The target is a DUF4440 domain-containing protein from Hyphomicrobiales.

Target sequence: MKGRALATLLMGSWALTGSPAIADTTAEKAIRDALTRWTADFNARDASRICDLFAPDLRYDFRGQPERDFNAMCSGLKQALADRSKTLSYAFDIKEIIVSGDMAIVRLVWTSKLSRSDSGQVIETKEPGLDVFRRQPDGMWRISRYMAYEAP

Starting nanobody, numbered sequentially rather than by an antibody scheme: DVQLVESGGGLVQPGGSLRLSCAASGRSLSRLINGWFRQAPGKEREFVVAIFKNGDAWDAVSLEGRFTISRDNAKNTVYLQINSLRPEDTAVYYCASRYYAPFILSFGADNFAYWGQGTLVTVSS

Folding the sequences together gives this model.
């Protein structure tokens, strides 16, 4: 009666409550890991998984550009990594992650560095923006909506 | 929106120089990536040179540094200085502009949103 009742109560508490704070922490870690992995792959010029950060229903908007989709993103990333005349690299700084169920909003700043292979010329740009992540049927978090702009 | 108007095209001798102008209205060029393209008869439009917001310029390597872009913010005007002109430089030259966009850092013509009408440069043979 003694040890079994206590163990059942503890197990019941974890299984029954499913705390939103615990779910948010798990989602937040998965999102941070996804951004970190993508950035490492991009900077290593590894194209094998470069499209995996993005959901099939991706739509993204930049000022002065038409609305673009997953195919445009994936094609553009692969072309950028195949270009040997210049190197693009990224770093990011997450400002906040707001998780609500199977959706999350990430406020962040990307820093891009574009360099020419034949010179030391480097252009650095700060890119404040928002990512909308959605949990996919396979359980992975992917970017479904994206907007960003060039910092002043 | 940005309106772009090129001028300064004409007939020049081989070895000569020419300066093209691109006057803008509607928005300051200092906040944009500004570039020059050219299209020779029967060819696709090709990138020549661009200037970034910070003033750094990137030219096509094949042009051997003969093409220099500059910007005058007070006049809201971008220039293309073409030196050591050759007959193969004969083309319609276009001014173009775009906003910076993440992951869209190639100088392909499809990435530029605003275009002038073009100005013809003819280098006699």
């Amino acid at each position: 009666m003694k040890g079994r009742a206590l163990a059942t109560l503890l197990m019941g508490s974890w299984a029954l409550t499913g705390s939103p704070a615990i779910a948010d922490t798990t989602a937040e870690k998965a999102i941070r890991d996804a951004l970190t992995r993508w950035t490492a792959d991009f900077n290593a010029r590894d194209a094998s998984r470069i499209c995996d950060l993005f959901a099939p229903d991706l739509r993204y908007d930049f000022r002065g550009q038409p609305e673009r989709d997953f195919n445009a993103m994936c094609s553009g990333l692969k072309q950028a990594l195949a270009d040997r005349s210049k190197t693009l690299s990224y770093a990011f700084d997450i400002k906040e992650i707001i998780v609500s169920g199977d959706m999350a909003i990430v406020r962040l700043v990307w820093t891009s560095k574009l360099s020419r292979s034949d010179s030391g010329q480097v252009i650095e740009t700060k890119e404040p923006g928002l990512d909308v992540f959605r949990r996919q049927p396979d359980g992975m978090w992917r970017i479904s909506r994206y907007m960003a702009y060039e910092a002043p | 929106d940005v309106q772009l108007v090129e001028s300064g095209g004409g007939l020049v001798q081989p070895g000569g120089s020419l300066r093209l102008s691109c006057a803008a209205s509607g928005r300051s060029l200092s906040r944009l990536i500004n570039g020059w393209f050219r299209q020779a008869p029967g060819k696709e439009r090709e990138f020549v040179v661009a200037i970034f917001k910070n003033g750094d310029a990137w030219d096509a390597v094949s042009l051997e540094g003969r093409f220099t872009i500059s910007r005058d913010n007070a006049k809201n005007t971008v220039y293309l200085q073409i030196n050591s002109l050759r007959p193969e430089d004969t083309a319609v030259y276009y001014c173009a502009s775009r906003y910076y966009a993440p992951f869209i850092l190639s100088f392909g013509a499809d990435n530029f949103a605003y275009w002038g009408q073009g100005t013809l440069v003819t280098v006699s043979s």

Every structure and effect on binding described here is computed, not measured.

Does the triple swap P102K, F103E and I104V improve predicted binding? In the binder's CDR3 loop, P102 rests against target F62 and E127, F103 against W38, M73, L77, Y90 and Y146, and I104 against F62, Q65 and R68. No, it makes predicted binding worse. K102 gains a salt bridge to target E127, but E103 brings a like charge near that residue, and V104 only grazes the target. Putting a charge in a largely hydrophobic pocket is a plausible cost, though no swap is isolated.

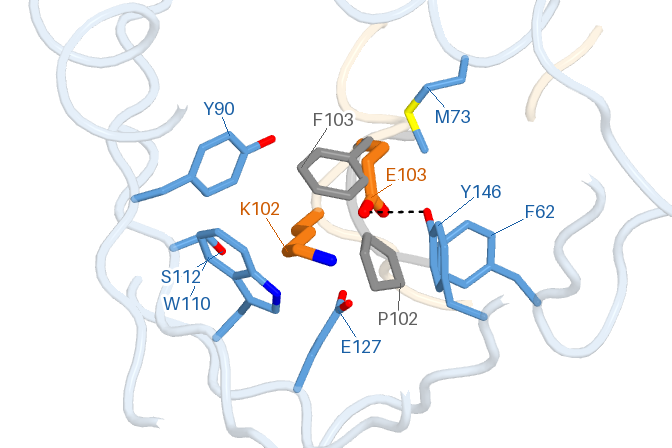
F103E and P102K near target M73, Y90 and E127, with old side chains gray, new ones orange and target residues blue. Here and below, any dashes link polar atoms that lie close in one sampled model; the discussion ignores those that don't recur across predictions.

If P102A alone replaced the proline beside target F62 and E127, would the modelled complex be more or less stable? About equally stable, so the starting design remains the incumbent. The A102 backbone hydrogen-bonds to target Y90 and E127, while binder Y100 loses its hydrogen bond to E127. Unlike proline, alanine has a backbone NH to offer, but the gains and losses may cancel.

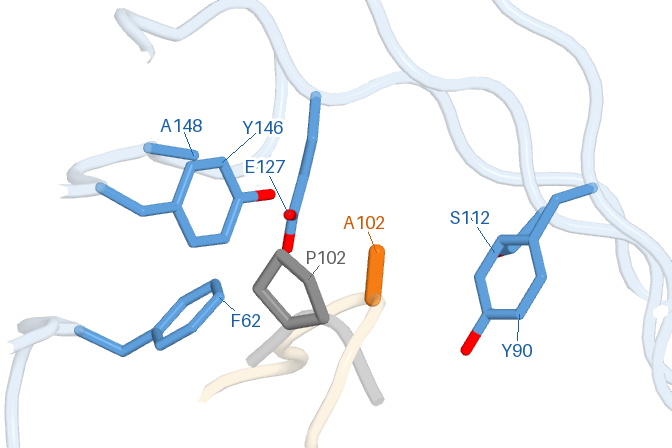
P102A near target F62, Y90 and E127.

Does pairing P102A with Y100E make the nanobody bind better? Binder Y100, in CDR3, hydrogen-bonds to target S112 and E127 and lies against T125 and E150. Yes, predicted binding goes up, and both swaps carry forward. A102 makes the same backbone bonds as before, while E100 only brushes the target. Since P102A alone is neutral, Y100E appears responsible, at least alongside alanine. Its own contacts do not explain the gain, though neighbors may settle better: binder Y99 now reaches target E150, and binder L105 reaches L77.

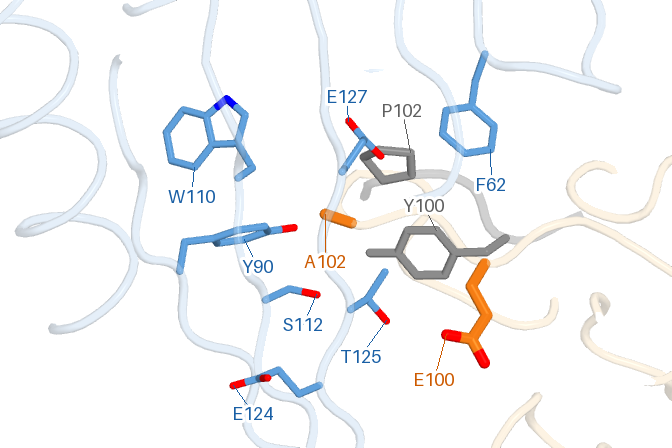
P102A and Y100E near target Y90, T125 and E127.

Is A113L, at a CDR3 alanine touching target G64, expected to keep, gain or lose binding? It is likely to keep it, and the incumbent stands. Leucine reaches target Q65 as well as G64, but extra hydrophobic bulk seems to earn little against this polar loop.

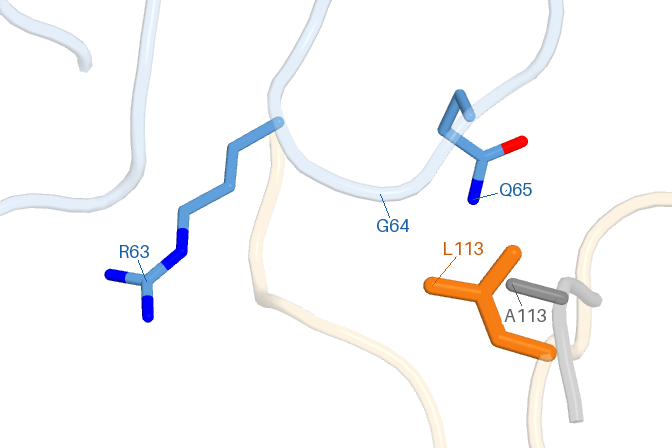
A113L near target R63, G64 and Q65.

Does W58D improve binding in the model? Binder W58, in CDR2, lies across target K86, L114, S115, R116 and I123. No, modelled binding worsens. D58 forms salt bridges with K86 and R116 but gives up the other contacts. Those charge pairs probably cannot repay the loss of a ring covering nonpolar surface.

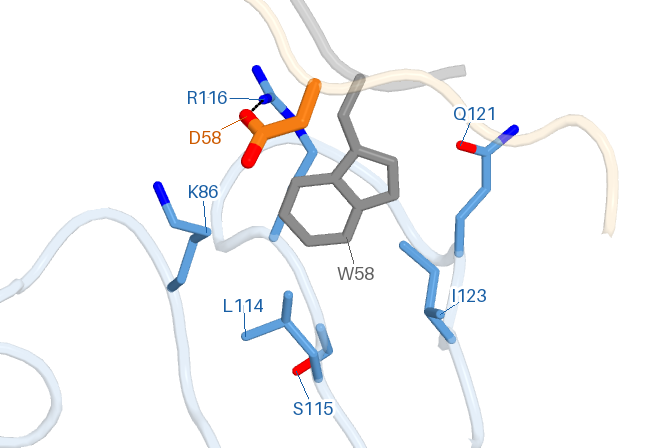
W58D near target K86, L114, R116 and I123.

If W58Y replaced that same tryptophan, would the modelled complex be more or less stable? More stable, and Y58 joins the incumbent. Tyrosine still covers target K86, L114, R116 and I123. Elsewhere, binder V61 meets target R116, binder L105 meets G76, and the binder's F103 backbone bonds to E127. A smaller ring may preserve the aromatic cover while letting the nanobody sit more snugly.

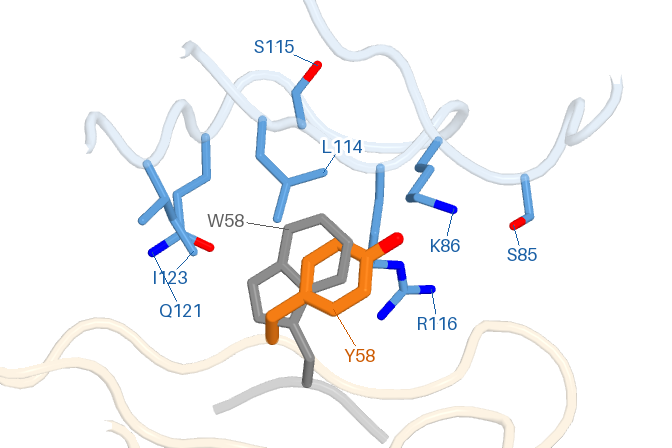
W58Y near target K86, L114, R116 and I123.

Do S28P, K53R and A113P together make the nanobody bind better? Binder S28, in CDR1, has no lasting target contact, K53 in CDR2 hydrogen-bonds to the backbone of target A151, and A113 touches target G64. Yes, predicted binding rises, and all three carry forward. The contacts are unchanged and do not explain why. The prolines might stiffen their loops in a useful shape, but this trial cannot credit any single swap.

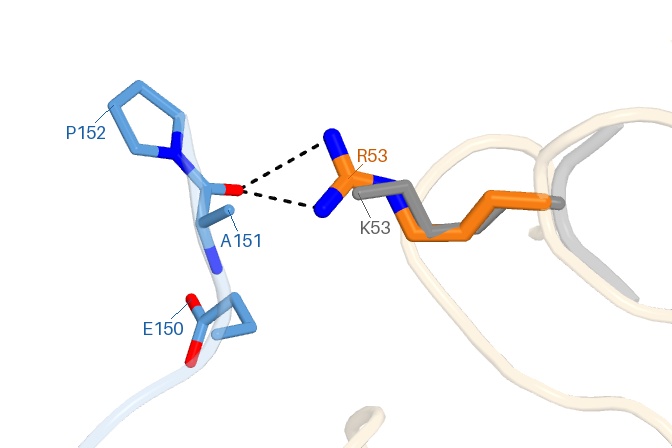
K53R near target E150, A151 and P152.

Is a variant with F52Y, F107L and Y114H expected to keep, gain or lose binding? Binder F52, in CDR2, leans on target I123; in CDR3, F107 meets target L114 and Y114 skims G64. It is likely to lose a great deal, so the incumbent stays. Y52 still meets I123, but L107 and H114 hold no steady contact. Binder Y58 also leaves target L114, and binder D59 loses its salt bridge to R116. Uncovering L114 may be part of the cost, though the swaps cannot be separated.

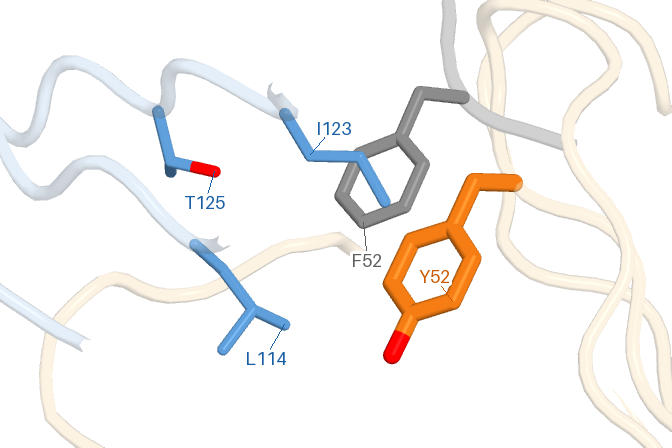
F52Y near target L114, I123 and T125.

Does A57S, at a CDR2 residue that only brushes target Q121 and I123, improve predicted binding? No, it is roughly neutral and is not kept. Serine makes the same faint contacts, and its hydroxyl apparently finds no useful partner.

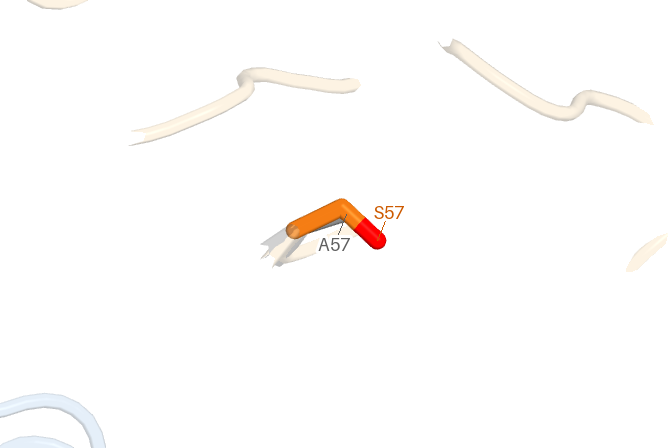
A57S, with no target residue close enough to be drawn.

If R98G and P113D went into CDR3, would the modelled complex be more or less stable? Binder R98 lightly touches target Q65, and P113 sits against G64. Far less stable, and neither is kept. The prediction gives no reliable placement of the binder, so new contacts cannot be read. Adding a glycine while removing a proline might loosen the loop, but that is conjecture.

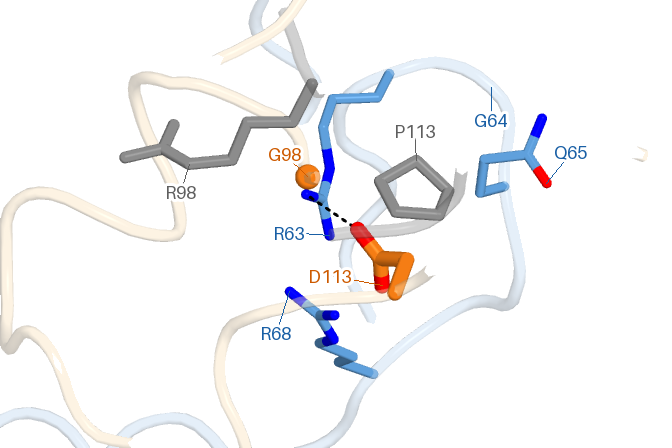
P113D and R98G with target R63, G64, Q65 and R68.

Do A57T, Y58D and A102I make the nanobody bind better? Binder A57 grazes target Q121 and I123, Y58 covers the patch around target L114, and A102 bonds through its backbone to Y90 and E127. No, predicted binding is far worse. T57 skims target R116, and D58 trades the ring's cover for salt bridges to K86 and R116. I102 keeps the backbone bonds and touches more of the target, but binder F103 loses its backbone bond to E127. Given W58D, the aspartate is a suspect, although the other swaps may contribute.

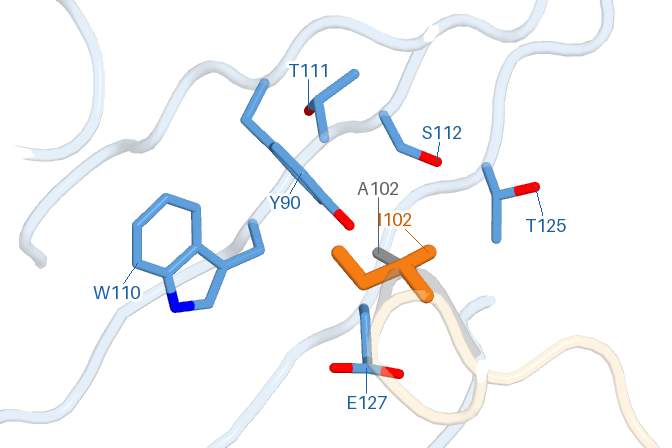
A102I near target Y90, W110, S112, T125 and E127.

Is Y99N expected to keep, gain or lose binding? Binder Y99, in CDR3, hydrogen-bonds to target R63 and lies against both R63 and E150. It is likely to lose binding by a wide margin. N99 still touches R63 and bonds to its backbone but misses E150, while binder A101 leaves target F62. A new salt bridge from binder R53 to E150 does not compensate. The broad ring probably suits the arginine better than a short amide does.

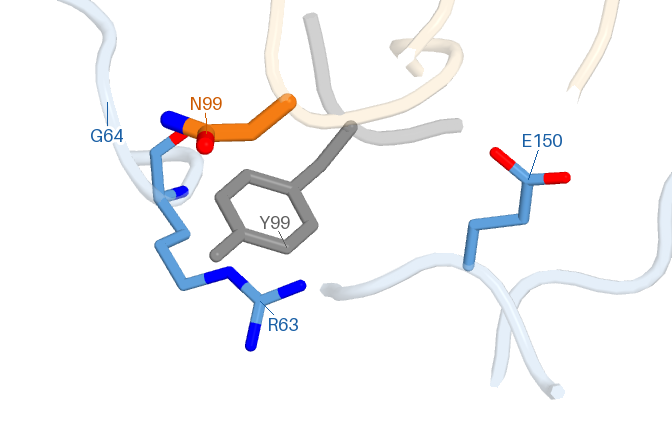
Y99N near target R63, G64 and E150.

Does L105D improve computed binding? Binder L105, in CDR3, sits among target F42, G76, L77, A80, L88 and Y90. No, computed binding becomes much worse. D105 loses all of these contacts and merely grazes target K86, while neighboring binder I104 lets go of F62 and Q65. This hydrophobic pocket likely offers a carboxylate nothing in exchange for shedding its water.

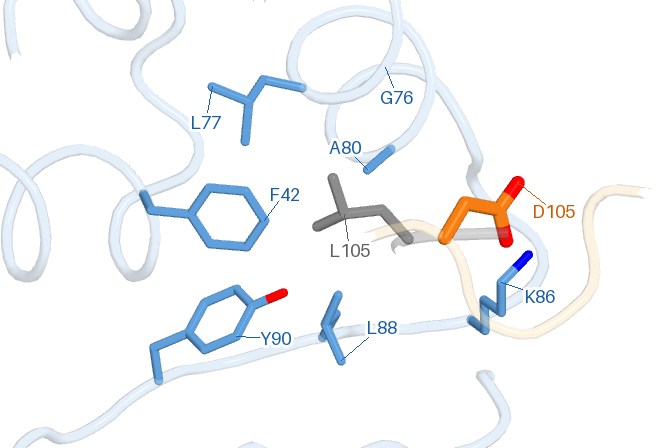
L105D near target F42, L77, K86, L88 and Y90.

If Y58D alone replaced the ring lying on target K86, L114, R116 and I123, would the modelled complex be more or less stable? Less stable, so tyrosine stays. The salt bridges to K86 and R116 appear again, but position 58 no longer covers L114 or I123, and binder F107 also leaves L114. This supports a preference for an aromatic here. The loss is smaller than with A57T and A102I included, suggesting that one or both add harm in that combination.

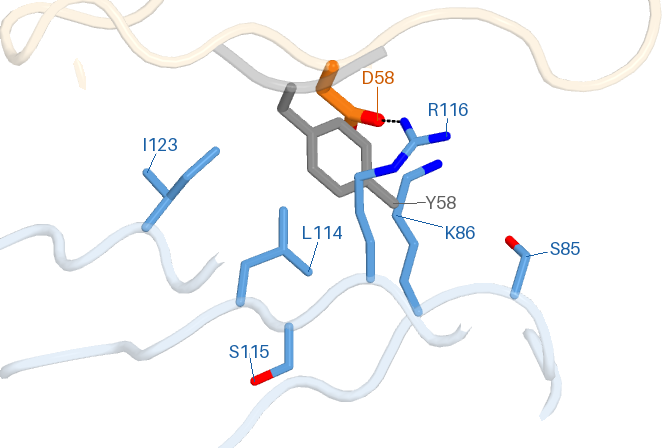
Y58D near target K86, L114, R116 and I123.

Does R53Q, at the CDR2 arginine bonded to the backbone of target A151, make the nanobody bind better? No, predicted binding stays about the same, and the incumbent keeps arginine. Glutamine makes the same hydrogen bond, so a positive charge seems unnecessary here.

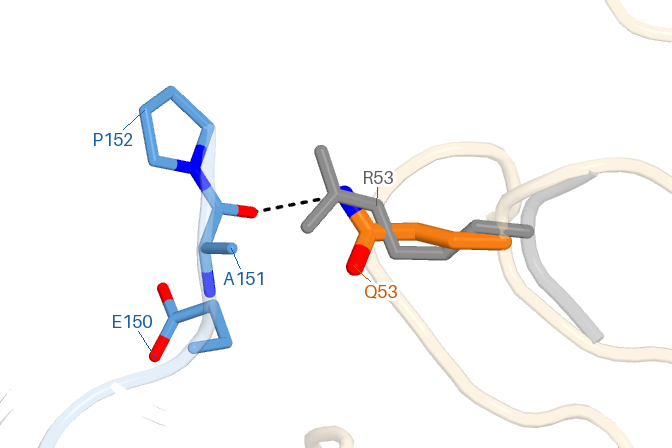
R53Q near target E150, A151 and P152.

The best design overall carries S28P, K53R, W58Y, Y100E, P102A and A113P. It is predicted to bind far better than the starting nanobody, and its interface is modelled with confidence.

Final sequence: DVQLVESGGGLVQPGGSLRLSCAASGRPLSRLINGWFRQAPGKEREFVVAIFRNGDAYDAVSLEGRFTISRDNAKNTVYLQINSLRPEDTAVYYCASRYEAAFILSFGADNFPYWGQGTLVTVSS

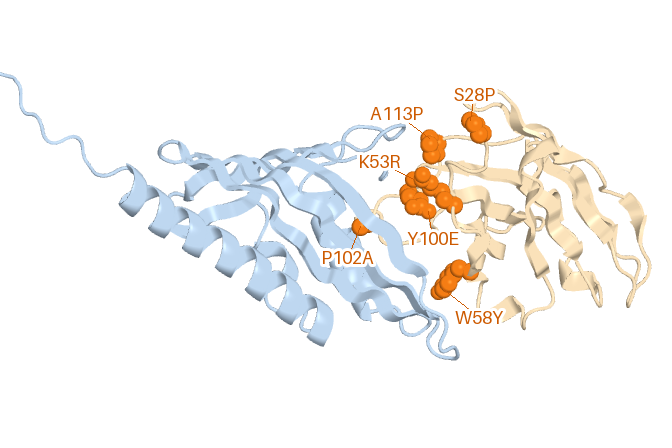
The whole final complex, with the target pale blue, the binder pale orange and side chains that differ from the start as orange spheres.

For this target, the predictions favor a CDR3 that fills nonpolar pockets with hydrophobic side chains. Binder L105 sits among target F42, L77, A80 and L88, and binder F103 among W38, M73, Y90 and W110, though only L105 is tested alone. They also favor aromatic rings at binder position 58, where tyrosine outdoes tryptophan over target L114 and I123, and at 99, against target R63. Binder F52 and F107 help cover I123 and L114, but the evidence for keeping them comes from a combined trial.

Alanine at binder position 102 permits backbone hydrogen bonds and is favored together with glutamate at 100. Position 53 accepts arginine or glutamine as a hydrogen-bond donor, 57 tolerates serine, and the prolines at 28 and 113 are supported only as a set with K53R.

The predictions argue against aspartate at 58 or 105, against shrinking Y99 to asparagine, and against combining R98G with P113D. Even beside the target's positively charged K86 and R116, they favor keeping nonpolar surface covered over trading that cover for salt bridges.